# Study guide: substitutions in a minibinder against Ribonuclease VapC

The target is Ribonuclease VapC from Nostocales, and the binder is an 89-residue minibinder.

Target sequence: MGYLLDTNIVTYILKKNLTLNNKLRQVTRYGEEVFISCITYYEVKRGLLALNATRQLADFHQFCIDYDVLYLDDLEIIETACRIHADLKKKGRPIQDADVLIAATAITRGLILVSNDSDMGRVEEIELENWVEI

Starting binder sequence: DEDEEEEEELEEELELNYSIIKQMYEQYKKAAEEVGSEAALARADQVAEILEAIKSGEISDLDDISDALFDAFILAQEAKREIEKARLQ

Computed backbone of the complex, before any changes:
Amino acid sequence: MGYLLDTNIVTYILKKNLTLNNKLRQVTRYGEEVFISCITYYEVKRGLLALNATRQLADFHQFCIDYDVLYLDDLEIIETACRIHADLKKKGRPIQDADVLIAATAITRGLILVSNDSDMGRVEEIELENWVEI
Amino acid sequence: DEDEEEEEELEEELELNYSIIKQMYEQYKKAAEEVGSEAALARADQVAEILEAIKSGEISDLDDISDALFDAFILAQEAKREIEKARLQ
Repeated sequence: MGYLLDTNIVTYILKKNLTLNNKLRQVTRYGEEVFISCITYYEVKRGLLALNATRQLADFHQFCIDYDVLYLDDLEIIETACRIHADLKKKGRPIQDADVLIAATAITRGLILVSNDSDMGRVEEIELENWVEI
Repeated sequence: DEDEEEEEELEEELELNYSIIKQMYEQYKKAAEEVGSEAALARADQVAEILEAIKSGEISDLDDISDALFDAFILAQEAKREIEKARLQ
């Protein structure tokens, strides 16, 4: 079983949210894999660089040593993203391109997406968990 | 010596971060009003409350300021996402 953390979840982990960090530790102790998308890496790091947040940058870099970053390195991910985008546009319920690419990564790699954004539920094939319980 | 240098570096970092977050707040508040996003406005208002607490000295310990600015940054990013979501509609 594997998990893909979205951008908001990663930022809460960096804020040292106890619930999320305990859940992350529990999942990894049971031998389950945890990943982030390169899209999340971009979104988190661009903000930390703009903020000049040296301590949080170091924490994030350590996070990326501990958990693998998944790239858009398979055309199937892009094909899936195109299908998600087209489907949601036809339904009049689009989500942001970054979120489409993250969702497509999770679906193509057979991962559970961890997110507190209910709009991710618009994606038909997604397996979604909310570790924040908001 | 090293402790003093690290403390001075932290103070400089926090001043820069405050300025960056204030600029984000001003930009996102204006954008939230233009798109009519109540969710984005709420997050922008929370950012403003944090910045005012720092400015007034209500939050004055350097570690507390650092934590508050990171919280404000997260809120500003959430406001930006709400603005972008509203523009997709």

Every structure and every binding outcome here is computed, not measured, and any of them could be wrong.

## Candidate 1: D71L

The starting design is the current lead. D71 lies in the binder's helix 3. What happens when this acidic residue becomes leucine?

Prediction: predicted affinity falls, so the starting design stays the lead. D71 sits against target K15 and forms a salt bridge with it. The model finds no reliable placement for L71. A likely reason is charge: leucine has none to offer a lysine.

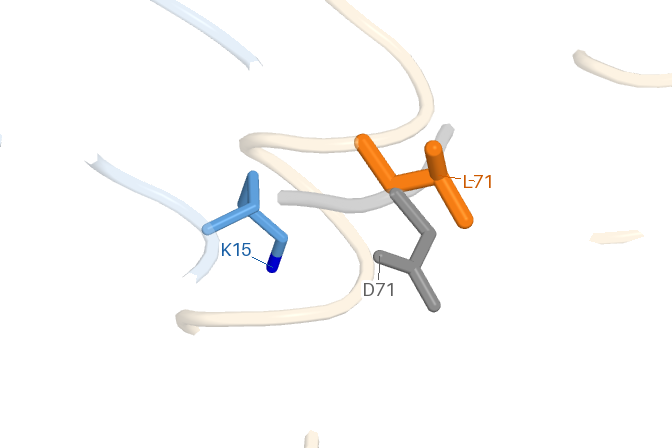
Close-up of D71L with target residue K15; the old side chain is gray, the new one orange and the target blue. The close-ups each come from a single predicted structure, whose polar contacts are dashed; some don't hold up in repeat predictions, and the text doesn't count them.

## Candidate 2: F70M

F70 is the neighbor of D71 in helix 3 of the binder. Can methionine, also hydrophobic but not aromatic, take its place?

Prediction: the substitution lowers predicted affinity, and the lead does not change. F70 lies against target residues L14, K15, L48 and Q56, whereas the position of M70 is left uncertain. The loss may reflect the missing aromatic ring.

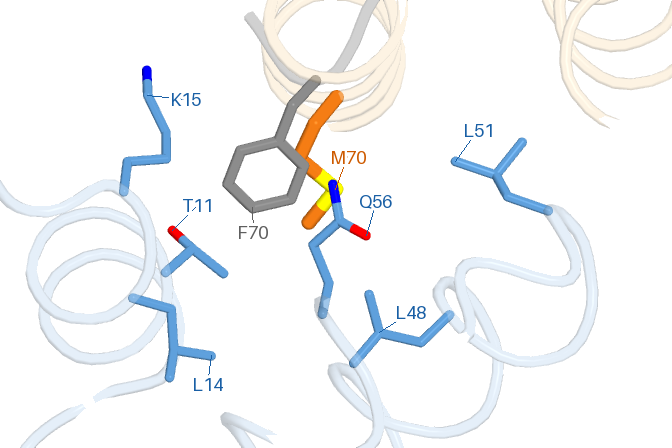
Close-up of F70M with target residues T11, L14, K15, L48, L51 and Q56.

## Candidate 3: R81I

Farther along helix 3, the binder's R81 becomes isoleucine. Does trading a positive charge for a greasy side chain help or hurt?

Prediction: it hurts, with a fall in predicted affinity, and the starting design is kept. R81 forms salt bridges with two acidic target residues, D99 and D117. I81 has no dependable modelled position, and being uncharged it cannot form a salt bridge, which probably accounts for the drop.

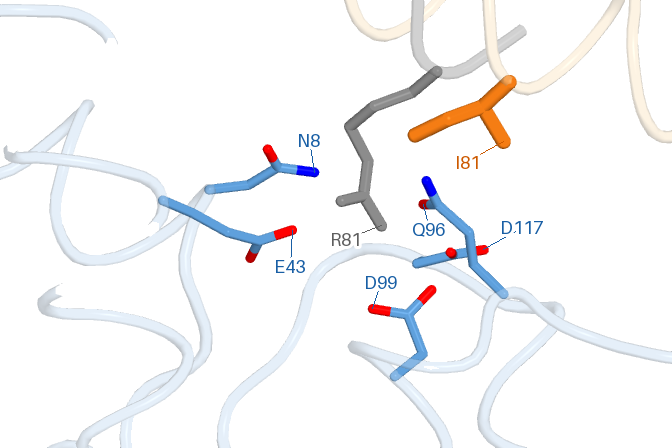
Close-up of R81I with target residues N8, E43, Q96, D99 and D117.

## Candidate 4: D71Y and R81L

Two helix 3 positions change together: D71 becomes tyrosine and R81 becomes leucine. What does the pair do to the current lead?

Prediction: predicted affinity falls, and the pair is not carried forward. In the lead, D71 pairs with target K15, and R81 with target D99 and D117. Neither new side chain is placed with confidence. Both substitutions remove a charge that faces an opposite one, a plausible cause, but the pair does not show how much each contributes.

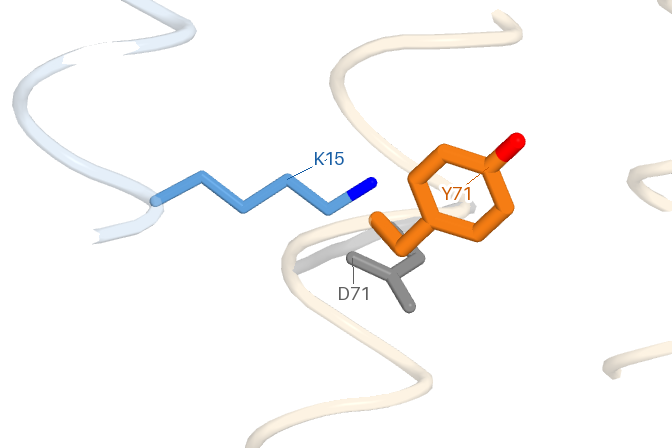
Close-up of D71Y laid onto the earlier design's pose, with target residue K15.

## Candidate 5: R81H

R81 of the binder now becomes histidine, which is polar and can carry a positive charge, though usually only in part at neutral pH. Is that enough?

Prediction: not here. Predicted affinity falls, and the lead stays as it was. The arginine's salt bridges to target D99 and D117 are not replaced by any contact the model is sure of. Histidine's weaker charge and smaller size may both matter.

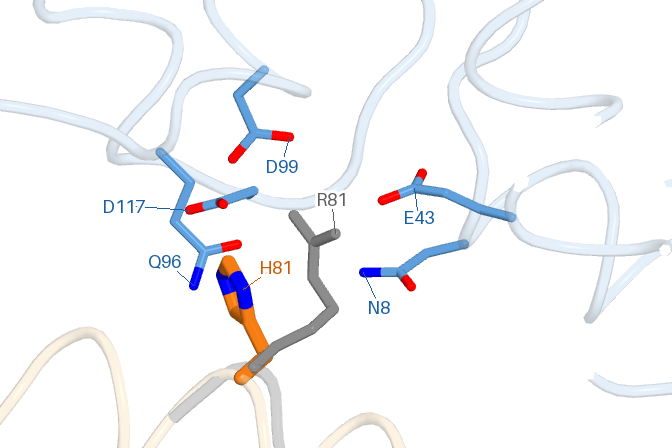
Close-up of R81H with target residues N8, E43, Q96, D99 and D117.

## Candidate 6: E13R and L88A

This candidate changes both ends of the interface: E13 in helix 1 becomes arginine, and L88, near the end of helix 3, becomes alanine. Which way does the prediction go?

Prediction: down, so the starting design is retained. The side chain of E13 hydrogen-bonds to the backbone of target T54, while L88 makes only slight contact with target P94 and Q96. The model is unsure where R13 and A88 sit. Reversing the charge at 13 and trimming bulk at 88 could each contribute, and the two effects cannot be separated.

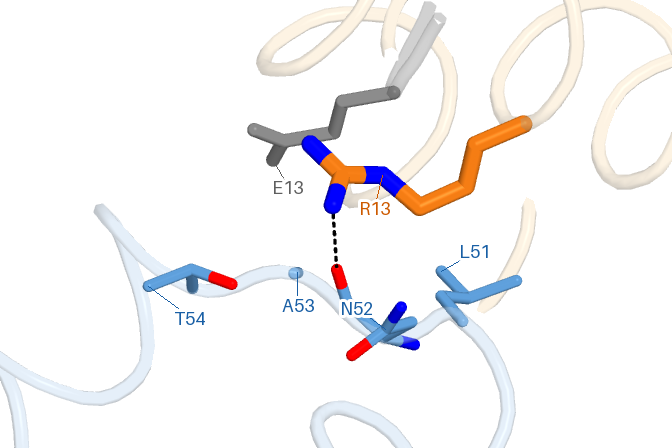
Close-up of E13R with target residues L51, N52, A53 and T54.

## Candidate 7: I21L and R81F

In helix 1, I21 becomes leucine, a side chain of the same size but different shape. In helix 3, R81 becomes phenylalanine. How does the double substitution fare?

Prediction: predicted affinity falls, and neither substitution is kept. I21 rests on target L51, and R81 bridges to target D99 and D117. Neither replacement settles into a trusted position. The lost charge at 81 is the larger chemical change, so it is the likelier cause, but I21L is not tested alone.

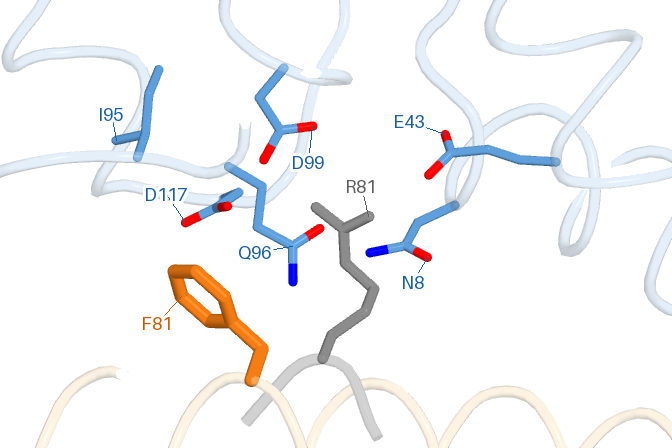
Close-up of R81F with target residues N8, E43, I95, Q96, D99 and D117.

## Candidate 8: N17H and F70E

N17 in helix 1 becomes histidine, and F70 in helix 3 becomes glutamate. What follows from changing both?

Prediction: predicted affinity falls by a large margin, leaving the lead in place. N17 packs against target L51 and its side chain hydrogen-bonds to that residue's backbone; F70 covers target L14, K15, L48 and Q56. The model commits to no position for H17 or E70. Putting a charge where an aromatic ring met leucines probably costs a good deal, though N17H may add to the damage.

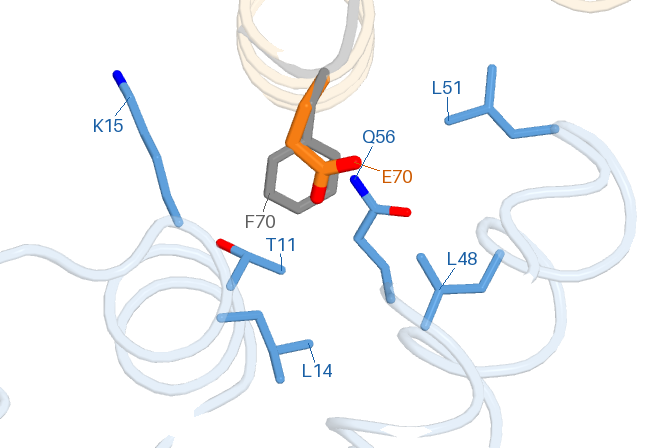
Close-up of F70E laid onto the earlier design's pose, with target residues T11, L14, K15, L48, L51 and Q56.

## Candidate 9: E84Y

E84 lies in the later part of the binder's helix 3. Could a tyrosine, larger and aromatic, do better there?

Prediction: no, predicted affinity falls and the starting design remains the lead. E84 hydrogen-bonds to target Q96, and no comparable contact can be read for Y84, whose placement is unclear. Tyrosine can also hydrogen-bond, so polarity alone does not explain the result; its bulk may be the difficulty.

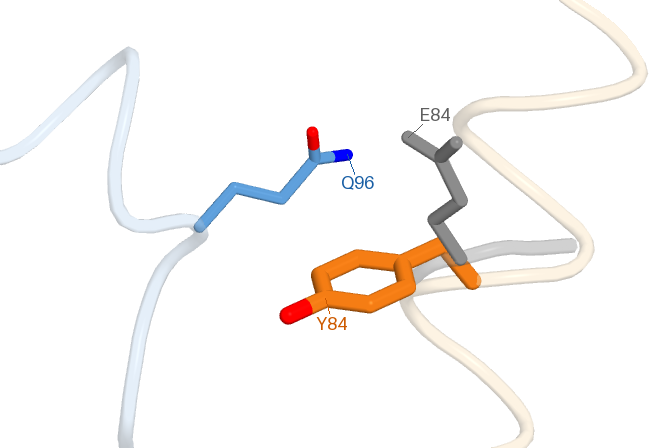
Close-up of E84Y with target residue Q96.

## Candidate 10: F73H and E84H

Two helix 3 residues, F73 and E84, both become histidine. Is the current lead improved?

Prediction: far from it; predicted affinity falls sharply, and the lead is unchanged. F73 packs on target G47 and L51, and E84 hydrogen-bonds to target Q96. Neither histidine is confidently positioned. Histidine is more polar than phenylalanine, which may suit the contact with L51 poorly, but the blame cannot be divided between the two positions.

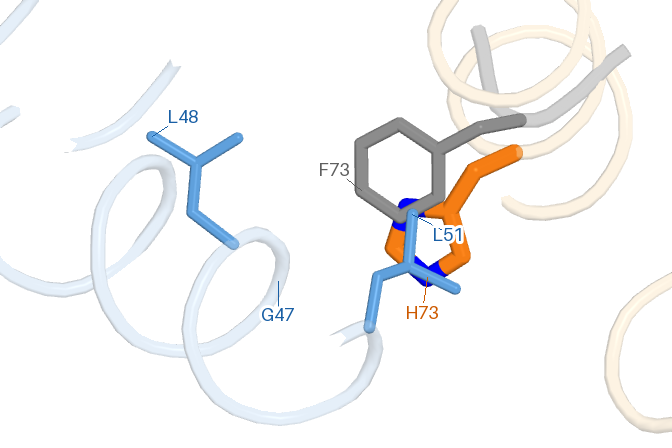
Close-up of F73H with target residues G47, L48 and L51.

## Candidate 11: F70I and R81H

F70 becomes isoleucine while R81 becomes histidine, both in helix 3. What should a reader expect?

Prediction: a large fall in predicted affinity, with the lead kept as it is. F70 packs on target L14, K15, L48 and Q56, and R81 forms salt bridges with target D99 and D117. The modelled positions of I70 and H81 are not dependable. R81H alone already lowers the prediction, and F70I, which removes an aromatic ring, plausibly deepens the loss.

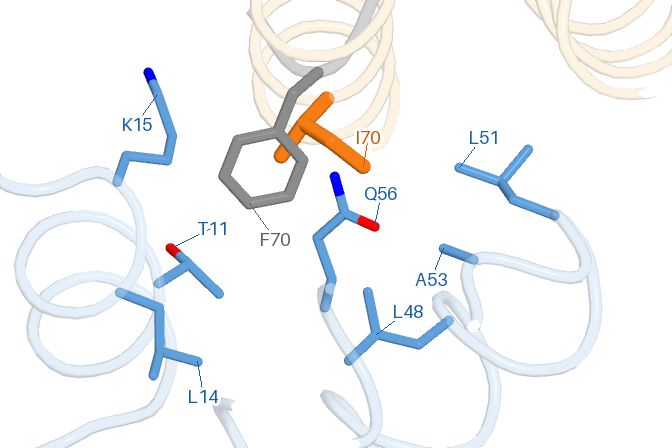
Close-up of F70I with target residues T11, L14, K15, L48, L51, A53 and Q56.

## Candidate 12: F70D and F73I

Two phenylalanines on helix 3 change at once: F70 to aspartate and F73 to isoleucine. How does this candidate compare with the lead?

Prediction: predicted affinity falls steeply, and the starting design stands. F70 touches target L14, K15, L48 and Q56; F73 touches target G47 and L51. The new residues have no firm modelled location. Two aromatic rings disappear and a charge arrives at 70, which probably weakens the packing, though the share due to each is unknown.

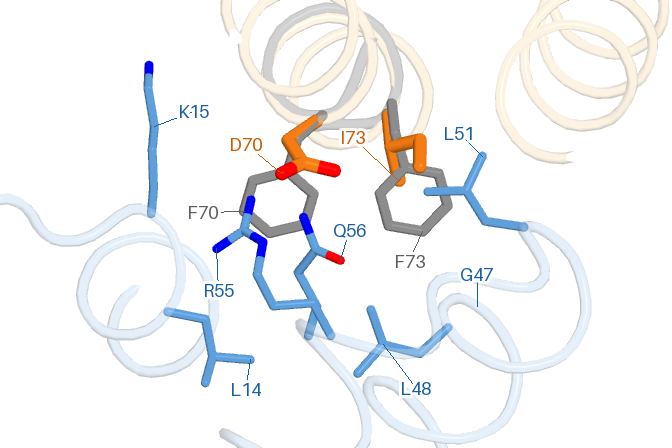
Close-up of F70D and F73I laid onto the earlier design's pose, with target residues L14, K15, G47, L48, L51, R55 and Q56.

## Candidate 13: E13A

Back in helix 1, the binder's E13 is cut down to alanine. Does the interface need this side chain?

Prediction: it appears to, since predicted affinity falls and the lead is not replaced. E13's side chain hydrogen-bonds to the backbone of target T54. Alanine's side chain cannot form a hydrogen bond, which likely explains the loss, although the model is not sure of the pose around A13.

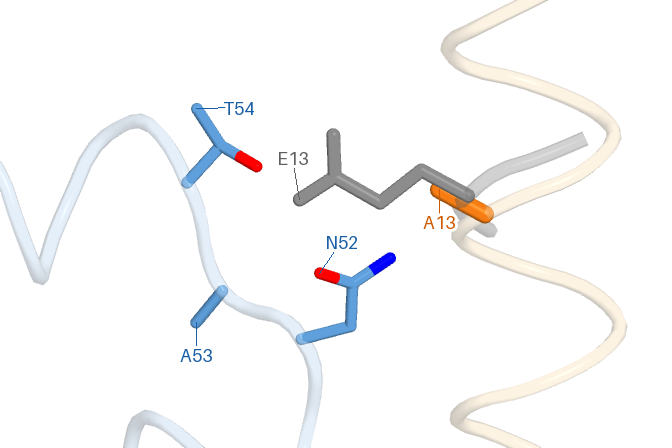
Close-up of E13A with target residues N52, A53 and T54.

## Candidate 14: K85R

K85, in helix 3, becomes arginine, so the positive charge is kept. Is the swap harmless?

Prediction: it is not; predicted affinity falls and the lead holds. K85 forms a salt bridge with target D119, while R85 has no clear placement. Charge cannot be the reason, since both residues are positive, and the contacts do not explain the result.

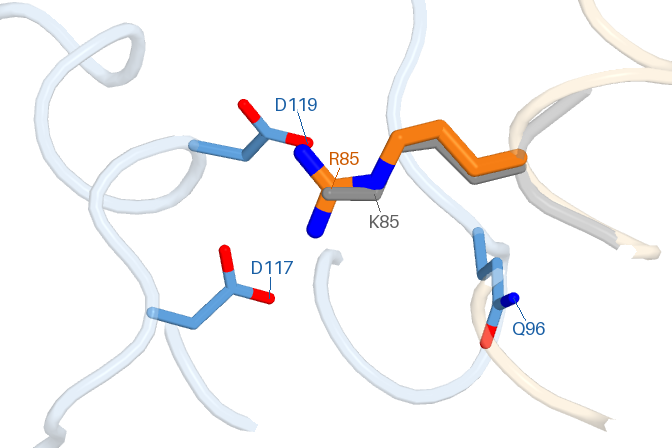
Close-up of K85R laid onto the earlier design's pose, with target residues Q96, D117 and D119.

## Candidate 15: N17Q and F73W

N17 in helix 1 becomes glutamine, one carbon longer, and F73 in helix 3 becomes tryptophan, a larger aromatic. What does the combination do?

Prediction: predicted affinity rises by a large margin, and this candidate becomes the current lead. N17 packed on target L51 and hydrogen-bonded to its backbone; Q17 still packs there, with its hydrogen bond now to the backbone of target N52. F73 met target G47 and L51, while W73 also reaches T11 and L48. Binder K85 gains a salt bridge with target D117. The wider tryptophan contact is a likely contributor, but the two substitutions are not tested apart.

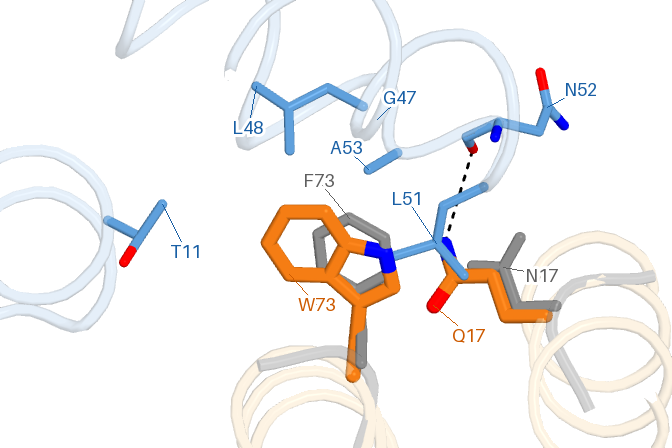
Close-up of F73W and N17Q with target residues T11, G47, L48, L51, N52 and A53.

## Candidate 16: Y18F

Starting from the new lead, helix 1 residue Y18 becomes phenylalanine, losing only its hydroxyl group. Does the target notice?

Prediction: hardly, as predicted affinity stays about the same and the lead is not replaced. Neither Y18 nor F18 has a lasting contact with the target, which fits the flat result.

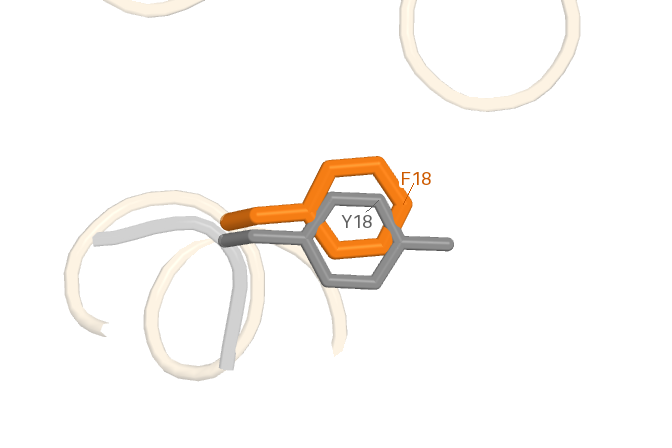
Close-up of Y18F, where no target residue is close enough to be drawn.

## Candidate 17: Q17M and F70Y

The lead's Q17 becomes methionine, and F70 becomes tyrosine, which keeps the ring and adds a hydroxyl. Is this a gain?

Prediction: predicted affinity drops heavily, so Q17 and F70 both stay. M17 packs on target L51 and A53 but gives up the hydrogen bond to the backbone of N52. Y70 gains a hydrogen bond to the backbone of target T11 and still packs on L14, K15 and Q56, but loses L48. The lost polar contact at 17 and the lost leucine contact at 70 may both count; the size of the fall is more than the contacts make obvious.

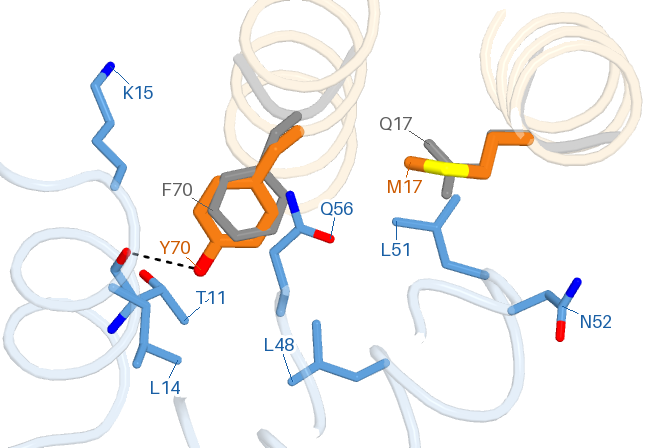
Close-up of F70Y and Q17M with target residues T11, L14, K15, L48, L51, N52 and Q56.

## Candidate 18: Q77R

Q77, in helix 3, has no steady contact with the target in the current lead. What might a long, positively charged arginine do there?

Prediction: predicted affinity rises, and the candidate becomes the lead. R77 packs on target T7, hydrogen-bonds to N8 and forms a salt bridge with E43. Binder E78 now packs on target Y12, while D71 loses its salt bridge with K15. The gain probably comes from pairing a positive charge with the acidic E43.

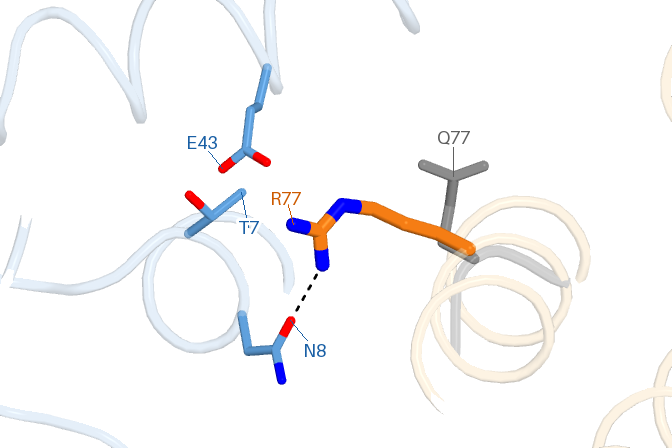
Close-up of Q77R with target residues T7, N8 and E43.

## The best design

Candidate 18 is the overall best, with predicted affinity far above that of the starting design. It carries N17Q, F73W and Q77R.

Final binder sequence: DEDEEEEEELEEELELQYSIIKQMYEQYKKAAEEVGSEAALARADQVAEILEAIKSGEISDLDDISDALFDAWILAREAKREIEKARLQ

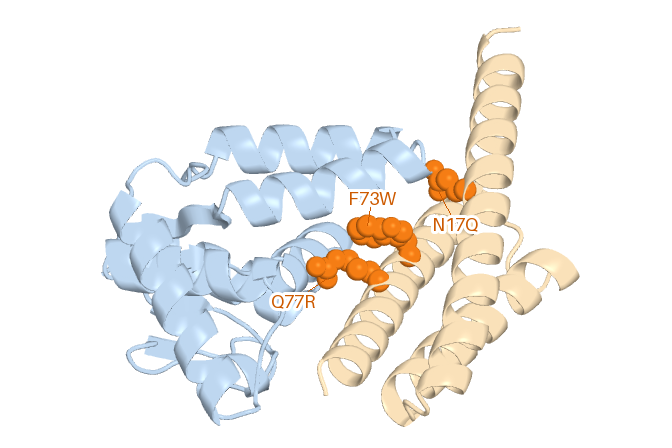
The whole final complex, with the target pale blue, the binder pale orange, and the side chains that differ from the start shown as orange spheres.

## What this target wants from a binder

The predictions favor a binder whose helix 3 carries most of the interface, supported by helix 1. At its center, position 70 favors phenylalanine against target L14, K15, L48 and Q56. Methionine alone lowers the prediction, and isoleucine, tyrosine and both acids appear only in pairs that fall far. Position 73 seems to favor a large aromatic: tryptophan is in the best design, while histidine and isoleucine sit in losing pairs. None of these was tested alone.

Around that core, charge should match. Position 81 favors arginine facing target D99 and D117, since isoleucine and histidine each fail alone. Arginine at 77 suits target E43. Lysine is preferred to arginine at 85, for reasons the contacts leave open. Position 84 favors glutamate over tyrosine beside target Q96. An acid at 71 beats leucine, yet its salt bridge with K15 is absent from the best design, so its role is less certain.

In helix 1, position 13 favors glutamate near target T54, because alanine loses. Position 17 appears to suit glutamine, which is polar but can still pack on target L51, though every test there came with a second substitution. Position 18 tolerates either tyrosine or phenylalanine.

The things to avoid, on these predictions, are charges at position 70, uncharged side chains at 81, and the loss of the polar side chain at 13.